The starting design is a 64-residue helical minibinder that lies with its second helix against the target, the ATP-dependent dethiobiotin synthetase BioD from Alphaproteobacteria. All structures and binding effects here are computed rather than measured, and may be mistaken.

Target sequence: MFNYKKMNSNFFLNGFFVTGTDTNIGKTIVSAVLVNKLNANYWKPIQCGKDEENLTDSQKIKNLLNLENHKIYPETYVLSNPLSPNIAAKKENVIIDLEKLKKQKIEQNKFTIVEGAGGLLVPINEKYLVIDMIKYFKLPVILVAKTELGTINHTLLSLEVLANRSQQIKGIIFVGKNHQDTIQTIKYFSKEILSCEVKVLGVINLVNKINKNNIIEFGNLIKI

Starting design: SHKEDYADYTREERAMLIRLLAEKIERLAAYVVEAYGAGELSDEEFEDAVETMEGAVEEIEDLI

Predicted structure:
Amino acid sequence: MFNYKKMNSNFFLNGFFVTGTDTNIGKTIVSAVLVNKLNANYWKPIQCGKDEENLTDSQKIKNLLNLENHKIYPETYVLSNPLSPNIAAKKENVIIDLEKLKKQKIEQNKFTIVEGAGGLLVPINEKYLVIDMIKYFKLPVILVAKTELGTINHTLLSLEVLANRSQQIKGIIFVGKNHQDTIQTIKYFSKEILSCEVKVLGVINLVNKINKNNIIEFGNLIKI
Amino acid sequence: SHKEDYADYTREERAMLIRLLAEKIERLAAYVVEAYGAGELSDEEFEDAVETMEGAVEEIEDLI
């Protein structure tokens, strides 16, 4: 075997990048579902602000899972302002550096679910977007989309961006009621965008208070 | 070898993980081909890619 000390660089990650068509559409719940289903680890590289319960996304993951088999890697950047990463970083005199993200020690023998900040074209600094971070980690993408009105346009736009940047798409997980007409429309038009029909990995419908049993149940609705 | 990590996994769950590991190996191999052809593959990147693929094969062996 080659020099194990070089495994501390993140040239190649084993796992999936979870991104969304928008903010606040259920990426963190979907990430928890995937961590549990795949017996994976979790990493949110860039955190901007906290939710209404004063929790980071990593703290939410910790509350939703039995952590005996799951590492929750530390964020590389924790920013206080709940703004686009580039703006939050500027306000706090922080430079978000993709090379610093490479130094996070990640186990290569388990899948890692990497959760993005916002959507694909969100700037992380003056030079790079979230989608550039995805390319940097060389991870296949799981796209989270809602099923409510407006999602067809936002989902197809996200697929266009991924296709135009040659990013591998594992599939879409929908969050919301199972609106078959909407989902079938997205699948139909995705064929021209991707040269194949996008895979729908599942549809989960969130409830008011999500607990650990819900995470297990949602996992049974996902075929990855 | 970490076979015991998967002792409680069903055959279907093991098959899912094996498939995902095979997809990872394919992706890494494709990256190596592209980077080598472009003159952009460092010795460090090549060593990391090989080690990562070896780890994936070992994990598949633990699942079977």

Along helix 2, the binder's Met16, Leu17, Leu20 and Leu21 cover a largely hydrophobic patch that includes target Phe16, Leu38, Phe111 and Ile224, while its Glu23 forms a salt bridge with target Lys170. The far end of that helix joins helix 3 around target Phe11 and Phe12. Each mutant alters the working design, meaning the best binder so far.

## Leu20Tyr

Does Leu20Tyr leave the binder holding the target better or worse? Worse, by prediction. Leu20 rests against target Phe16 and Phe111, whereas the mutant cannot be placed reliably. A bulky ring with a polar hydroxyl probably fits this hydrophobic spot poorly, and leucine stays.

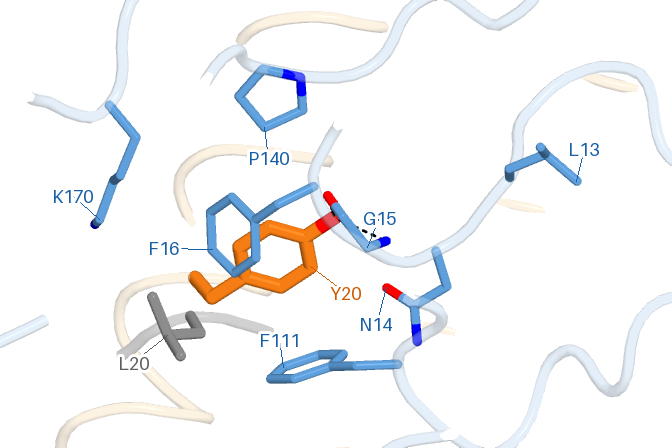
Leu20Tyr, with the old side chain in gray, the new in orange and target residues, including Phe16 and Phe111, in blue. Only one of the repeated predictions is pictured each time, with dashes for its possible hydrogen bonds; the text follows the consensus of the predictions, so the two can differ.

## Arg27Lys

What verdict would you give Arg27Lys? Unfavourable; predicted binding goes down. Arg27 lies against target Pro140 and Gln168, and with lysine no dependable binding position emerges. Both are positive, so arginine's reach or flat guanidinium group may matter beyond its charge. Arginine remains.

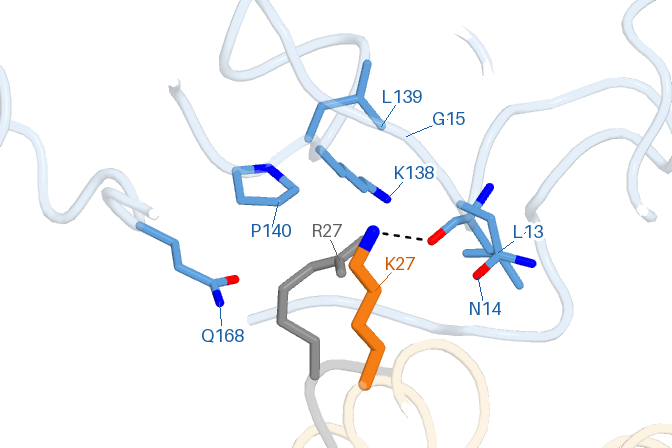
Arg27Lys with target Lys138, Pro140 and Gln168.

## Asp48Leu

How would you rate Asp48Leu? Neutral, most likely, for predicted binding. On helix 3, aspartate and leucine both touch target Phe11. The greasier side chain finds no new partner, and the working design is unchanged.

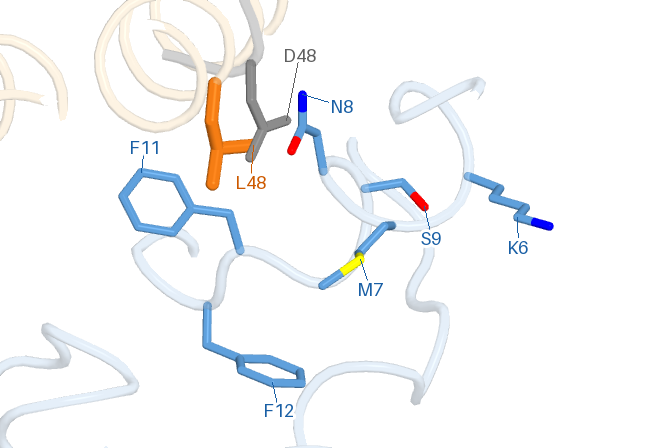
Asp48Leu with target Phe11 and Phe12.

## Leu28Phe

Does the Leu28Phe mutant hold the target more tightly? Seemingly not; its modelled grip loosens. Leu28 meets Phe12 in a target loop, but the mutant's placement is uncertain. There may be too little room for a rigid ring, and leucine is retained.

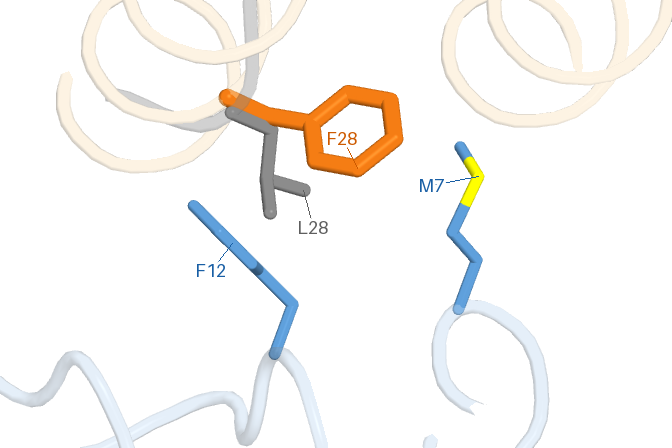
Leu28Phe with target Met7 and Phe12.

## Tyr9Trp

Is the target bound better or worse with Tyr9Trp? Better, as computed. Tyr9, in a binder loop, touches and hydrogen-bonds to target Asn39. Tryptophan gives up that bond but spans target Leu38 as well as Asn39, plausibly burying more hydrophobic surface. Binder His2 also gains contact with target Lys110, and binder Asp5 with target Asn39 and Asn69. This becomes the working design.

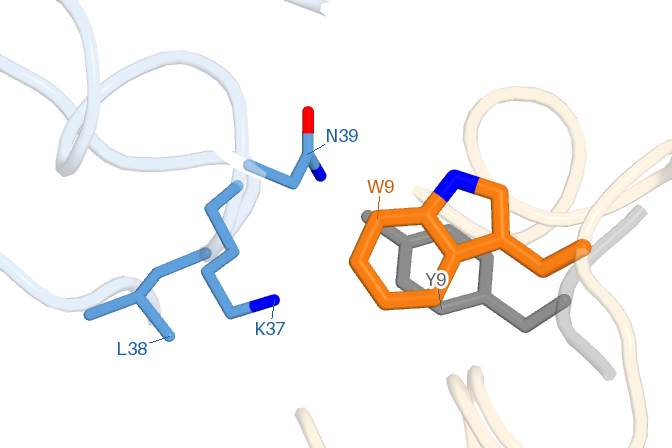
Tyr9Trp with target Lys37, Leu38 and Asn39.

## Leu20Ile

What is your verdict on Leu20Ile? Unfavourable; binding is expected to fall. In the working design, Leu20 contacts target Phe111 and Ile224. With isoleucine the binder sits differently, and this residue meets target Asn14, Lys110 and Phe111. The side chains are equal in size, so isoleucine's particular shape may be responsible. Leucine stays.

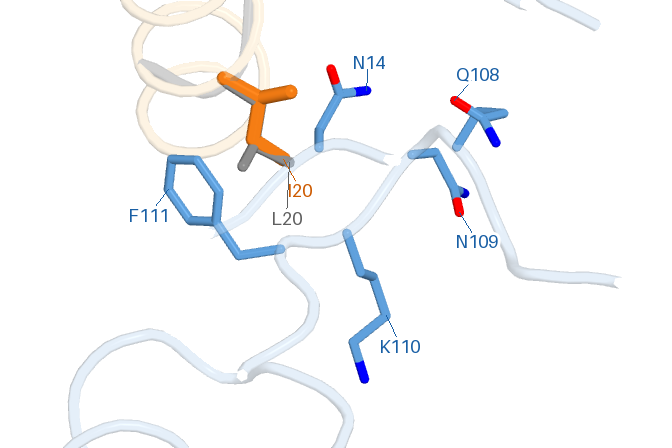
Leu20Ile, with the old binder laid onto the new pose, beside target Asn14, Lys110 and Phe111.

## Arg27His

How does Arg27His rate as a change to binding? Very harmful, the prediction says. Arg27 now touches and hydrogen-bonds to target Gln168, while the mutant finds no convincing position. Shorter and mostly uncharged, histidine probably cannot supply arginine's long polar reach, and it is not kept.

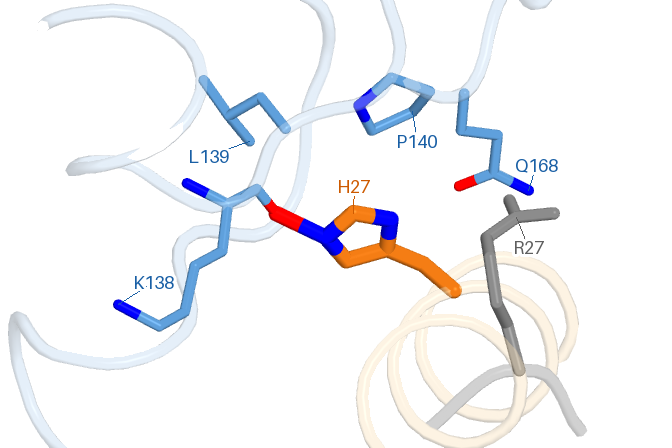
Arg27His with target Pro140 and Gln168.

## Glu54Arg

Does Glu54Arg tighten the binder's hold? Seemingly not; the predicted grip stays similar. Neither side chain keeps up any contact with the target from this helix 3 position, which may be why reversing the charge matters little. Glutamate remains.

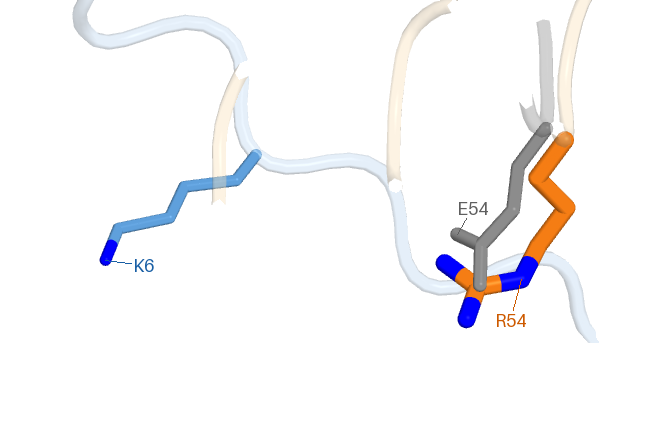
Glu54Arg with target Lys6.

## Met16Phe

Does the Met16Phe mutant bind the target better or worse than the working design? Far worse, by prediction. Met16 nestles against target Lys37, Leu38 and Ile224, but the mutant has no trustworthy fit. Flexible methionine can presumably follow a surface that a stiff ring cannot, and it stays.

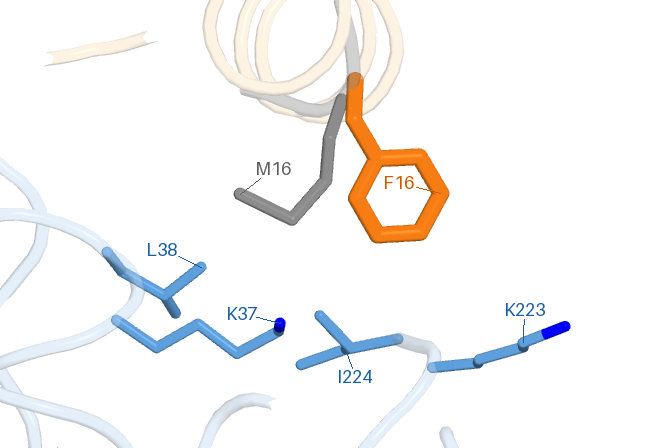
Met16Phe, with the mutant laid onto the earlier design's pose, beside target Lys37, Leu38 and Ile224.

## Glu45Asp

What verdict does Glu45Asp earn? Highly favourable; computed binding rises sharply. Glu45, on helix 3, leans on target Phe11, whereas the shorter aspartate only grazes target Phe12. Binder Leu28 gains target Leu13 and binder Thr52 gains target Asn14. Meanwhile binder Glu44 and Asp48 leave target Phe11, and binder Arg27 loses its packing against target Gln168. Helix 3 may settle more comfortably, though these contacts do not explain so large an effect. Asp45 joins the working design.

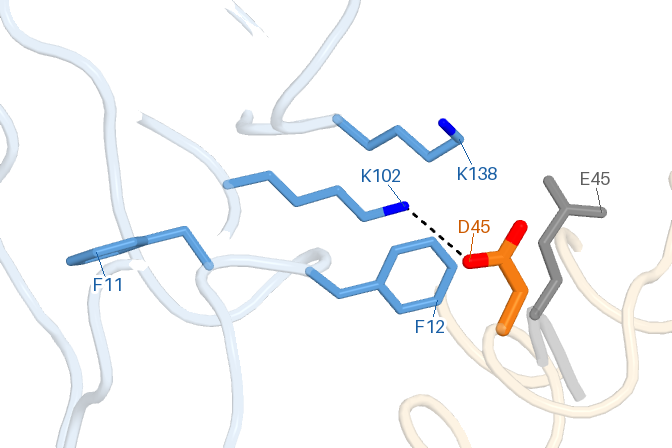
Glu45Asp with target Phe11, Phe12, Lys102 and Lys138.

## Leu21Phe

How would you rate Leu21Phe? Beneficial, most likely, for modelled binding. Leu21 touches only target Phe111, while the broader ring also reaches target Asn14 and Lys110, probably filling spare room. The binder shifts: its Lys24 leaves target Phe111 and moves its hydrogen bond from target Asn14 to the backbone of Leu13. Its Arg27 and Asp45 settle against target Gln168 and Asn10 respectively, although its Asp5 loses a salt bridge to target Lys110. Phe21 is carried forward.

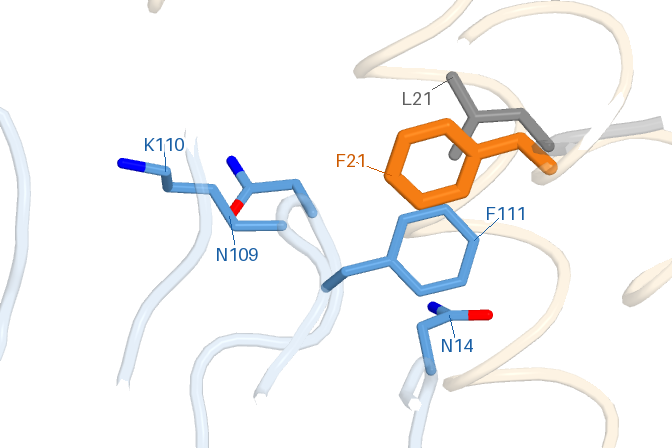
Leu21Phe with target Asn14, Lys110 and Phe111.

## Arg19Tyr

Does the Arg19Tyr mutant hold on more tightly? Seemingly not; its predicted grip loosens greatly. Despite lying near the like-charged target Lys170, Arg19 hydrogen-bonds from helix 2 to the backbone of target Ile224. Tyrosine makes no lasting contact, and binder Asp45 loses its packing against target Asn10. The backbone bond appears to outweigh any repulsion, and arginine remains.

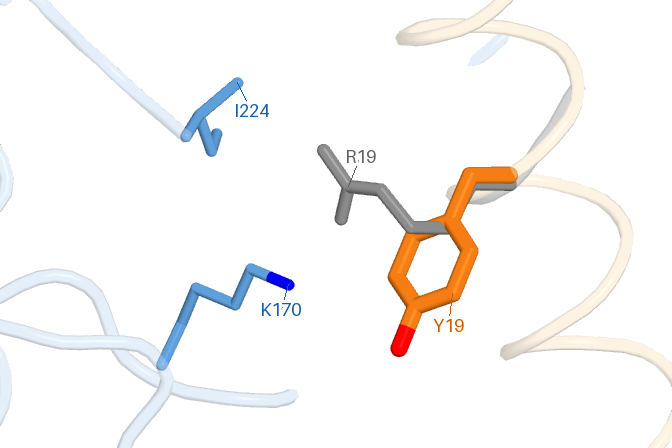
Arg19Tyr with target Lys170 and Ile224.

## Lys24Ser

Does the binder attach better or worse after Lys24Ser? Better, as modelled. Lys24, on helix 2, lies against target Asn14 and hydrogen-bonds to the target backbone at Leu13. Serine instead bonds to target Asn14 and touches target Phe111. Binder Arg27 leaves target Gln168 to rest on target Pro140 and bond to the target backbone at Leu13 and Lys138, perhaps because the small serine makes room. Ser24 enters the working design.

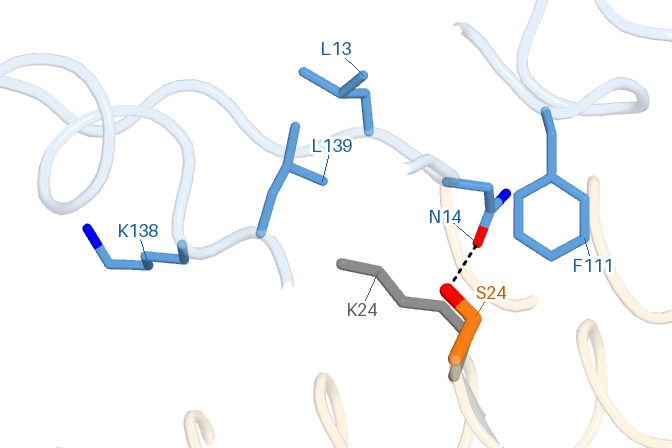
Lys24Ser with target Leu13, Asn14, Phe111 and Lys138.

## Trp9Phe

What verdict would you give Trp9Phe? Neutral; predicted binding is flat. Trp9 covers target Leu38 and Asn39, while the smaller ring merely brushes target Lys37 and Asn39. Binder Leu17, Leu20 and Phe21 lose some packing, and binder His2 gains target Asn109. The contacts do not explain why the losses cost so little. Tryptophan stays.

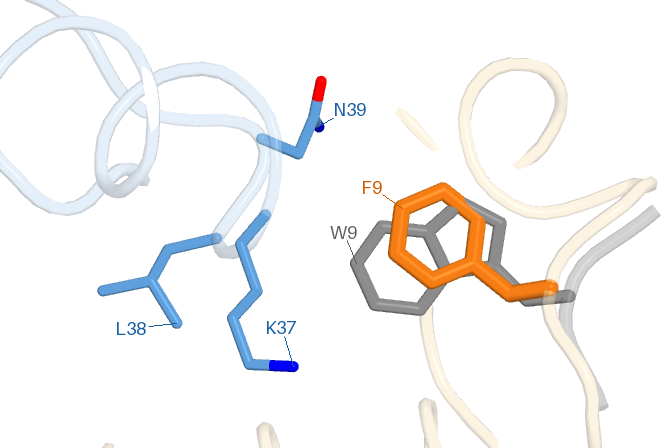
Trp9Phe with target Lys37, Leu38 and Asn39.

## Leu20Val

How does Leu20Val rate? Most likely neutral for computed binding. Leu20 now touches target Phe16, Leu38, Phe111 and Ile224; valine keeps only the phenylalanines, which may be enough. Binder Leu17 loses target Phe111, and binder His2 gains target Asn109. The working design keeps leucine.

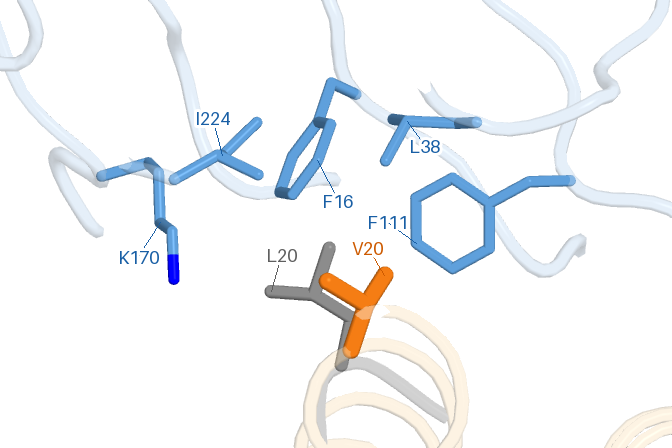
Leu20Val with target Phe16, Leu38, Phe111 and Ile224.

## Glu58Tyr

Does Glu58Tyr give a firmer hold? Apparently not; the expected grip is much the same. From helix 3, either side chain only skims target Asn109, so the ring probably has little surface to bury. Glutamate is retained.

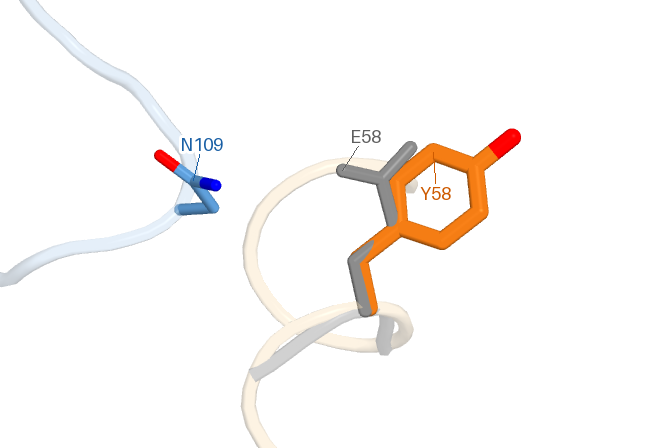
Glu58Tyr with target Asn109.

## Asp5Glu

Does Asp5Glu leave the target better or worse held? Neither; predicted binding looks about equal. On helix 1, both acids hydrogen-bond to target Asn39 and touch target Asn69. The longer glutamate trades packing against target Asn39 for a salt bridge with target Lys110, and binder His2 gains target Asn109. These changes may cancel, and aspartate stays.

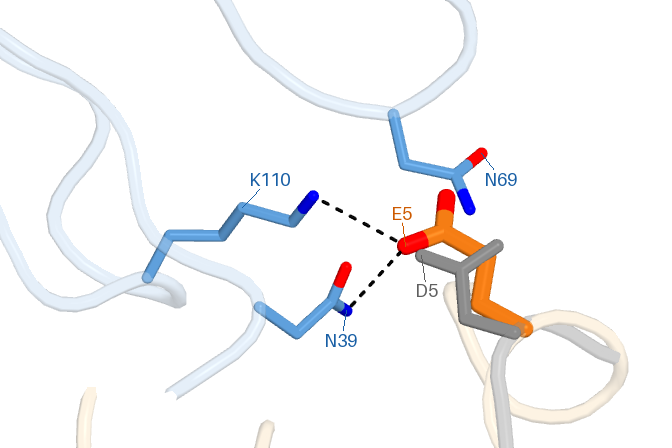
Asp5Glu with target Asn39, Asn69 and Lys110.

## What this target asks of a binder

The best design overall is Tyr9Trp + Leu21Phe + Lys24Ser + Glu45Asp. It has a confidently modelled interface and is predicted to bind far better than the start.

Its sequence: SHKEDYADWTREERAMLIRLFAESIERLAAYVVEAYGAGELSDEDFEDAVETMEGAVEEIEDLI

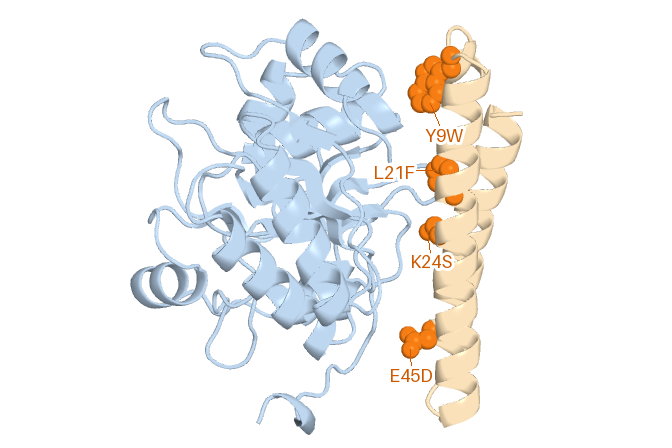
The whole final complex, with the target pale blue, the binder pale orange and the side chains that differ from the start as orange spheres.

The predictions favor a hydrophobic face on helix 2, shaped to target Phe16, Leu38, Phe111 and Ile224. On the binder, that means flexible methionine at 16, leucine or valine at 20, and phenylalanine at 21. Around this core, they favor binder arginines at 19 and 27, which reach the target backbone, and a small serine at 24. Binder Glu23 pairs with target Lys170, though no mutant tests it.

At one end, near target Phe12, they favor binder leucine at 28 and aspartate rather than glutamate at 45. At the other, near target Leu38 and Asn39, binder position 9 is predicted to do better with tryptophan than tyrosine, and about equally well with phenylalanine. The substitutions tried at binder positions 5, 48, 54 and 58 make little computed difference.

The predictions argue against giving the binder phenylalanine at 16 or 28, tyrosine at 19, tyrosine or isoleucine at 20, and lysine or histidine at 27. Matching charge or hydrophobicity appears insufficient here: a side chain also needs the shape and reach for its particular spot.